The starting design is a nanobody that sits against a helix-turn-helix protein from Chitinophagaceae, touching it mainly with CDR2 and CDR3. Structures and outcomes alike are computed here, so read every effect on binding as a prediction.

Target: MARKAKQKVVIQTISDKEIDAIHLAIGKMLKERREALNATIDDFAYQVNISRSGLIRIEKGQDLTLRSLLKVVRGLGTTPEELFSAIPHKSSK

Starting nanobody: QVQLVESGGGLVQAGGSLRLSCAASGFTSNSYIFAWYRQAPGKEREWVAAITILNGITKYADSVKGRFTISRDNAKNTVYLQMNSLKPEDTAVYYCYVVSRNSYWGQGTQVTVSA

This is the structural model for those sequences.
């Protein structure tokens, strides 16, 4: 009786270092775009309905929620799809 | 490679008009916010106006509202700054700035407004 070989699934993971690098890239891009509109942190955060401290954390590359990201990218006249396609690739090997 | 070329500067009398152009060349299909800055002699570079690609929102510095109009022509990949009712304090080098995947500055065009 031939026993069927059990094939293991390899679950790929993402390191905290890679996640932090992506957050830094997003934060930098969002900040530069906000500054190109000459929008202050206070005015921009108010208009897109997020807290001032939340916007500061996002721009510094700290963790963000999808809800906050959607609000910010809409306020910058762009989409999440455009934003993610514009992130520089950093993790080759 | 992306290049920004400003044109349309010159000498004009107070009360006159000029139209600046910023033509993007190279790989510009992903540009999303265009802005104009200016720098007068001995002063810091200051923001003048901006326009967003997707929804066409324009913003202006208080000192130029009602006199300057920013616009774009997507087919020509060009941004314009129509400057009306010019004043001597508008004298500066005007720079085009675009931020997309990266940010880029033009070389600048001189605007001189005589009294």
């Amino acid at each position: 009786m031939a026993r069927k070989a059990k094939q293991k699934v390899v679950i790929q993971t993402i390191s905290d270092k890679e996640i932090d690098a992506i957050h830094l890239a997003i934060g930098k891009m969002l900040k530069e775009r906000r500054e190109a509109l000459n929008a202050t942190i206070d005015d921009f955060a108010y208009q897109v309905n997020i807290s001032r401290s939340g916007l500061i954390r996002i721009e510094k590359g700290q963790d963000l929620t999808l809800r906050s990201l959607l609000k910010v990218v809409r306020g910058l006249g762009t989409t999440p799809e455009e934003l993610f396609s514009a992130i520089p690739h950093k993790s080759s090997k | 490679q992306v290049q920004l070329v400003e044109s349309g500067g010159g000498l004009v009398q107070a009360g006159g008009s000029l139209r600046l152009s910023c033509a993007a060349s190279g790989f510009t299909s992903n540009s999303y916010i265009f802005a104009w800055y200016r720098q007068a002699p001995g002063k810091e570079r200051e923001w003048v106006a901006a326009i967003t690609i997707l929804n066409g929102i324009t913003k202006y510095a208080d000192s130029v509202k009602g006199r300057f109009t920013i616009s774009r022509d997507n087919a020509k990949n060009t941004v314009y700054l129509q400057m009306n009712s010019l004043k001597p304090e508008d004298t500066a080098v005007y720079y085009c700035y675009v931020v997309s995947r990266n940010s880029y500055w033009g070389q600048g065009t001189q605007v001189t407004v005589s009294a």

Numbering runs sequentially along each chain, with no antibody scheme. The binder's I33, W47, A50, T52, K59 and Y97 gather around the target's helical A36 and L37. Its V99 and S100 meet target R33, while L54 lies on the loop at target G77 and T78. Every edit is to the binder.

## Round 1: Y97L

Y97, in CDR3, rests against target A36. Does Y97L leave predicted affinity intact?

Yes, and the start remains the running best. Leucine only grazes A36, but a new hydrogen bond from binder S103 to target E32 may compensate.

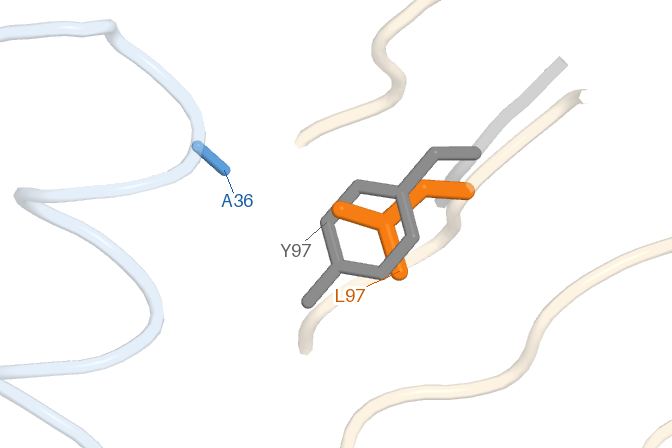
Y97L beside target A36, with the old side chain gray, the new one orange and target residues blue. In every panel, a dashed line is a polar contact in that particular model; only those that persist from model to model count as bonds in the text.

## Round 2: S100T

S100, in CDR3, hydrogen-bonds to target R33 through its backbone. Weaker or stronger in the model: the binder with S100T?

Neither, so serine stays. Threonine keeps that bond, and its extra methyl group seems to add little.

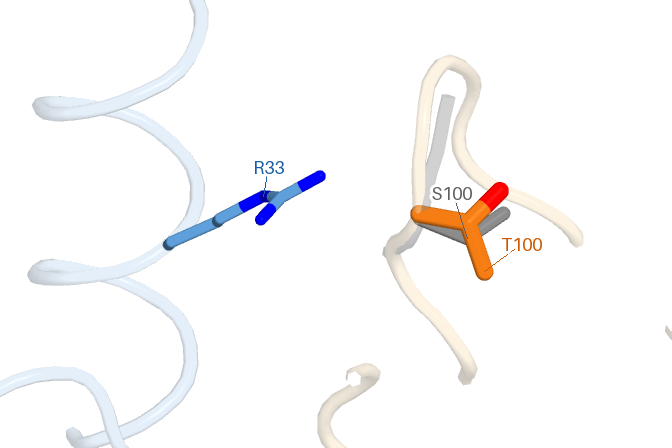
S100T with target R33.

## Round 3: N30D

N30, in CDR1, just brushes target E82. Is N30D predicted to weaken or strengthen binding?

Neither, and it is left behind. Aspartate finds no lasting contact, though binder R101 gains a hydrogen bond to the backbone of target S85. There was probably little to lose here.

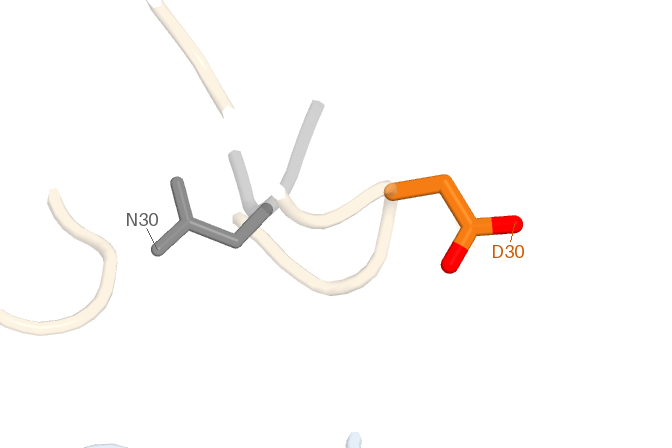
N30D, with the old binder laid onto the new pose and no target residue close enough to draw.

## Round 4: Y97I

Y97 still lies against target A36. With Y97I, would the modelled binder hold on more firmly?

No, less firmly, so tyrosine stays. Isoleucine loses touch with A36, although binder V99 picks it up, and binder L54 leaves target G77. Branching close to the backbone may fit this spot less well than leucine's shape does.

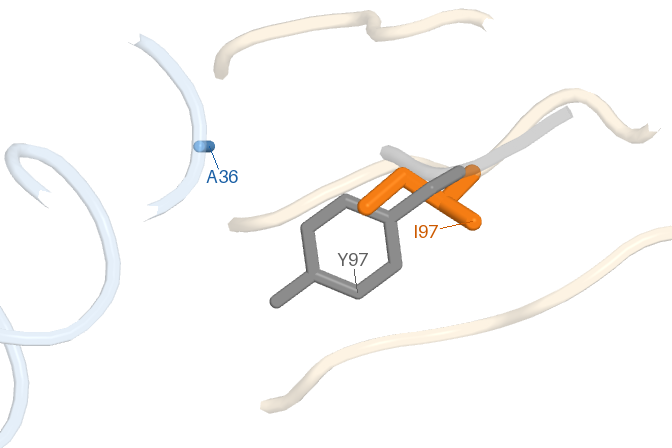
Y97I near target A36.

## Round 5: R101W

R101, in CDR3, leans on target A86. What is the expected affinity change for R101W?

An increase, making this the running best. Tryptophan spreads across target A25, I26, M29, A86 and I87, though binder L54 slips off target G77. A broad aromatic ring likely suits this greasy patch better than a charged arginine does.

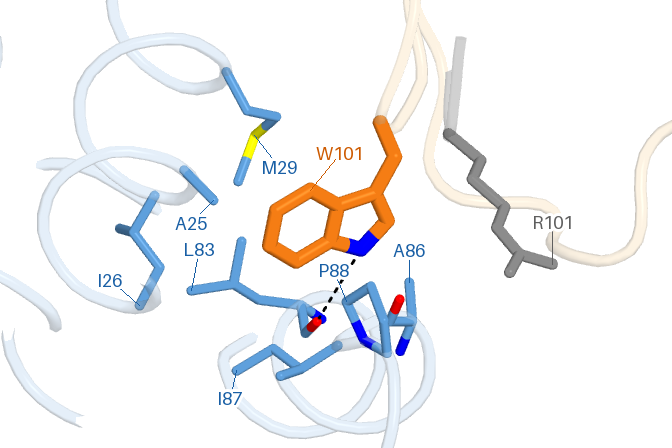
R101W among target A25, I26, M29, L83, A86, I87 and P88.

## Round 6: N55D

N55, in CDR2, sits against target G77. Does predicted affinity survive N55D?

Yes, about unchanged, and the edit is not kept. Aspartate only skims G77, which suggests that close side-chain packing here contributes little.

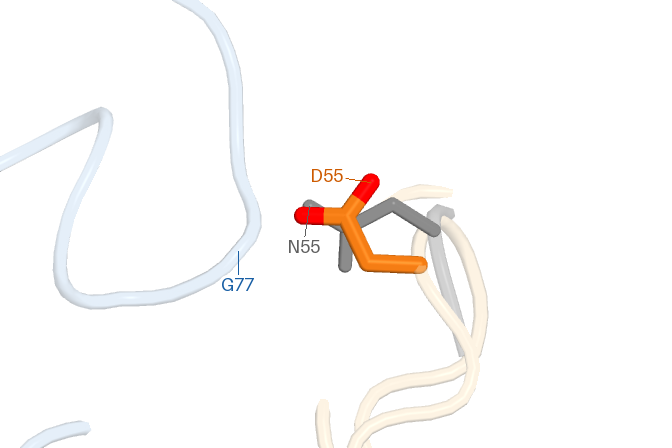
N55D next to target G77.

## Round 7: Y97G

Y97G removes the side chain that meets target A36. Is predicted binding weaker or stronger?

Weaker, so tyrosine stays. Glycine has no stable contact, and although binder V99 reaches A36, the backbone bond from binder S100 to target R33 disappears. The ring may both cover A36 and brace CDR3.

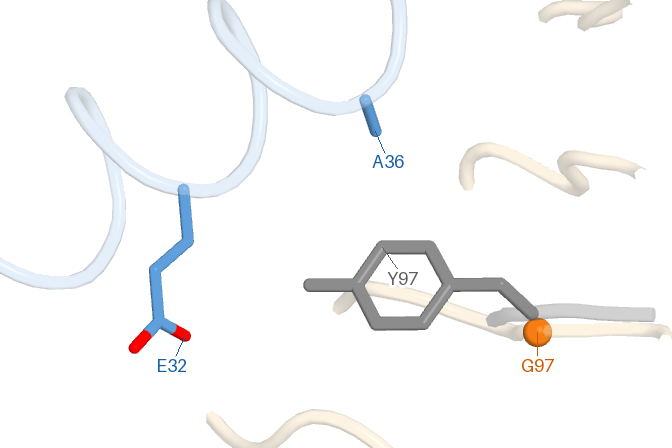
Y97G with target E32 and A36.

## Round 8: A35Y

A35, at the end of CDR1, makes only glancing contact with target A36. Does A35Y weaken or strengthen modelled binding?

It weakens it greatly and is discarded. The variant has no reliable pose, so its contacts cannot be read. Most likely there is no room for a ring so near the target's helix.

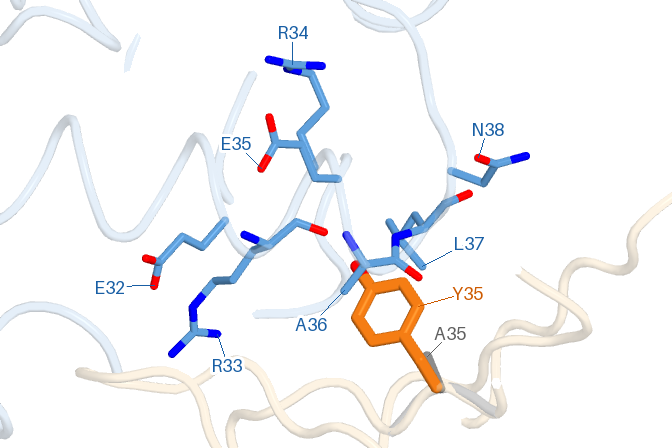
A35Y laid onto the earlier design's pose, beside target E32 through N38.

## Round 9: S29A

S29, in CDR1, hydrogen-bonds to target E82. Would S29A give a firmer predicted hold?

No, about as firm as before, and serine stays. Alanine loses that contact, and binder N55 comes off target G77. The hydrogen bond may be worth little because water can replace it.

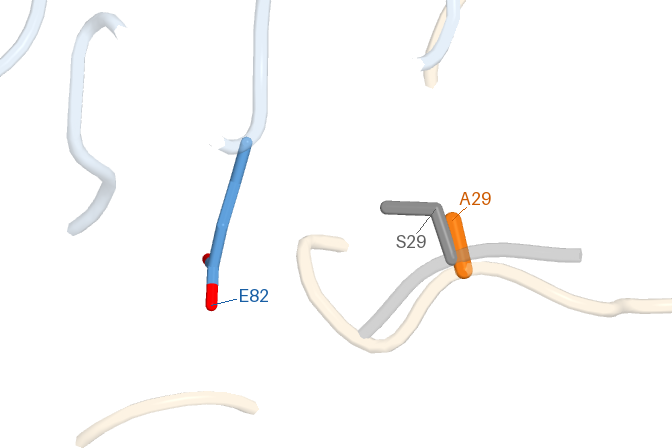
S29A near target E82.

## Round 10: S100D

S100 still offers its backbone to target R33. What affinity change is expected from S100D?

A large increase, and the running best now carries R101W+S100D. The backbone bond remains. Binder S29 bonds to the backbone of target E82, the backbone of binder N30 also bonds to E82, and W101 reaches target F84. A negative charge near R33 could supply an attraction that serine and threonine lack, but no salt bridge appears, so the contacts only partly explain the gain.

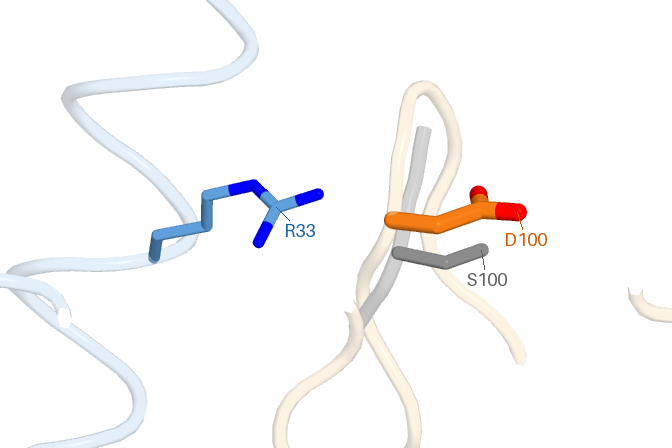
S100D with target R33.

## Round 11: T28S+N55G+Y97N

T28, in CDR1, brushes target S85 and A86, while N55 lies on target G77 and Y97 on target A36. Does T28S+N55G+Y97N leave predicted affinity intact?

No, it drops sharply, and none of the edits is kept. S28 grazes only A86, G55 loses contact, and N97 hardly reaches A36, which binder V99 now meets. Earlier rounds make Y97N a suspect, but the blame cannot be separated.

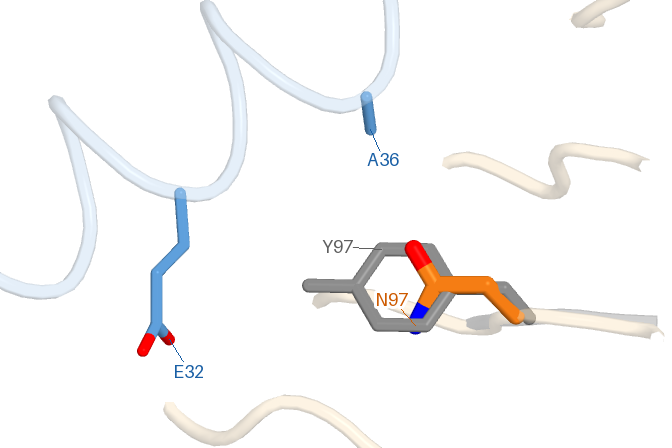
Y97N with target E32 and A36.

## Round 12: N30R

N30 now hydrogen-bonds to target E82 through its backbone. Weaker or stronger, by prediction: the binder with N30R?

Neither, so the running best stands. The backbone bond persists, while binder S29 loses its bond to E82. Arginine forms no salt bridge, and with aspartate also neutral earlier, charge here seems unimportant.

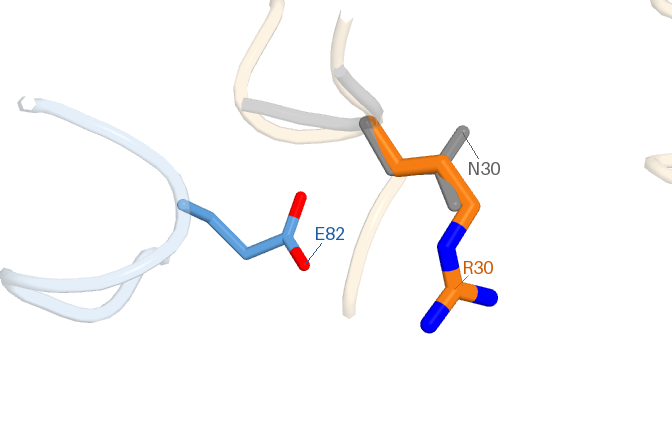
N30R beside target E82.

## Round 13: N30R+I33V+L54P

N30 bonds to target E82, the binder's I33 in CDR1 nestles against target R33, A36 and L37, and L54 in CDR2 covers target T78 and E82. Does N30R+I33V+L54P weaken or strengthen computed binding?

It strengthens it, and all three edits join the running best. V33 and P54 keep their predecessors' partners, while R30 only grazes E82. Binder T52 settles against target L37 and L76, and N55 forms a backbone-to-backbone hydrogen bond with target G77. Binder S29 loses its bond to E82, and K59 its packing on L37.

N30R alone was neutral, which points toward the other edits. Proline may stiffen CDR2 in a useful shape, or the smaller valine may allow a closer approach, but neither is tested alone.

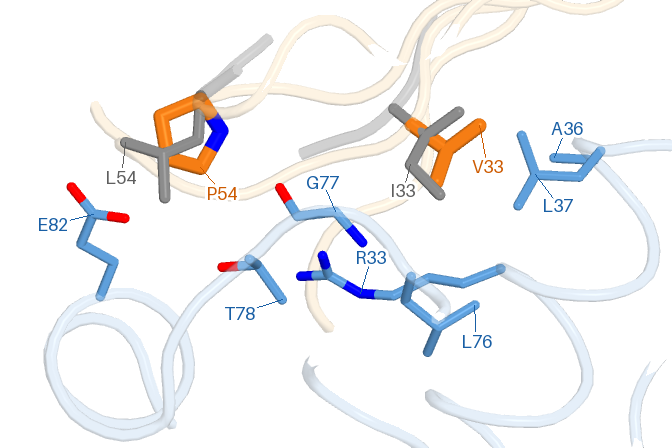
I33V and L54P with target R33, A36, L37, L76, G77, T78 and E82.

## Round 14: K59N+Y97H+D100L

K59, in CDR2, hydrogen-bonds to the backbone of target L37 and N38. Y97 meets target A36, and D100's backbone bonds to target R33. With K59N+Y97H+D100L, would the predicted grip be firmer?

No, far less firm, and the set is dropped. N59 bonds only to L37, H97 scarcely touches A36, and L100 keeps the backbone bond. Binder V33 leaves L37, and W101 loses both packing and a hydrogen bond at target L83. Giving up the aspartate plausibly hurts, though any of the edits could contribute.

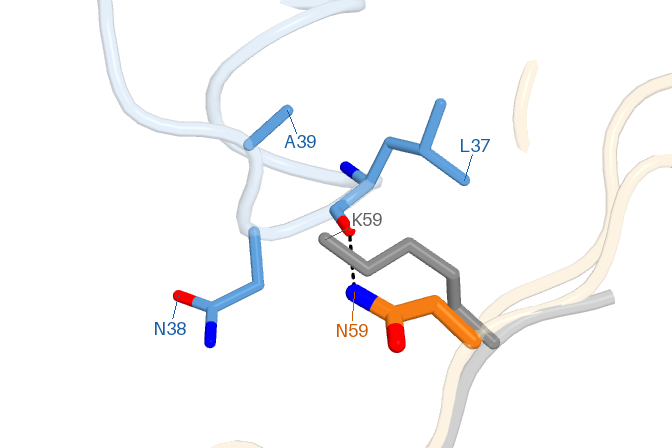
K59N with target L37, N38 and A39.

## Round 15: Y32R+I53V+P54L

Y32, in CDR1, skims target R33. In CDR2, I53 brushes target G77 and T78, and P54 rests on T78 and E82. What is the expected affinity change for Y32R+I53V+P54L?

A decrease, so the running best stands. R32 still skims R33, V53 loses contact, and L54 keeps proline's partners. Binder T52 leaves target L76, I57 leaves G77, and N55's backbone bond to G77 breaks. That fits proline shaping CDR2, but the shorter valine or repulsion between the arginines could also matter.

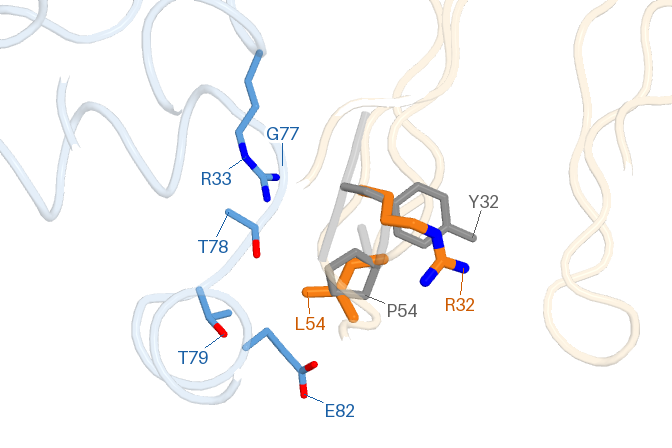
P54L and Y32R with target R33, G77, T78, T79 and E82.

## Round 16: A50K

A50, in CDR2, tucks against target L37. Does A50K preserve predicted affinity?

No, it falls steeply, and alanine stays. No dependable pose emerges. A long, charged lysine probably cannot fit into this snug, nonpolar contact.

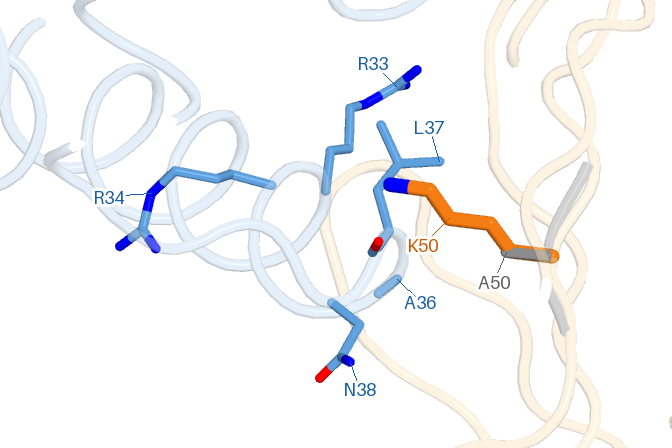
A50K laid onto the earlier design's pose, with target R33, R34, A36, L37 and N38.

## What this target wants

The best design overall comes from round 13 and carries N30R+I33V+L54P+S100D+R101W. Its modelled interface is confident, and it is predicted to bind far better than the start.

Final nanobody: QVQLVESGGGLVQAGGSLRLSCAASGFTSRSYVFAWYRQAPGKEREWVAAITIPNGITKYADSVKGRFTISRDNAKNTVYLQMNSLKPEDTAVYYCYVVDWNSYWGQGTQVTVSA

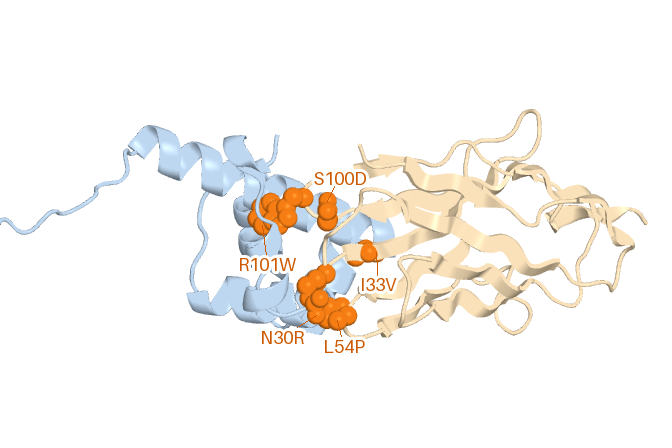
The whole final complex, with the target pale blue, the binder pale orange and side chains that differ from the start as orange spheres.

The predictions favor tryptophan at binder 101, covering the hydrophobic patch of target A25, I26, M29, L83, F84 and A86 through P88. They favor aspartate at binder 100, beside target R33, which binder S31 also hydrogen-bonds in the final model.

Around target A36 and L37, they favor compact nonpolar side chains at binder 33, 35 and 50, flanked by W47, with K59 reaching the target's backbone. Tyrosine is the safest choice at binder 97, although leucine is tolerated. Along target L76 to T78, they favor a close-fitting CDR2, possibly helped by proline at binder 54. The edits tried singly at binder 29, 30 and 55 make little predicted difference.

What the predictions discourage most clearly is bulk at binder 35, a long charged side chain at 50, and glycine or isoleucine at 97.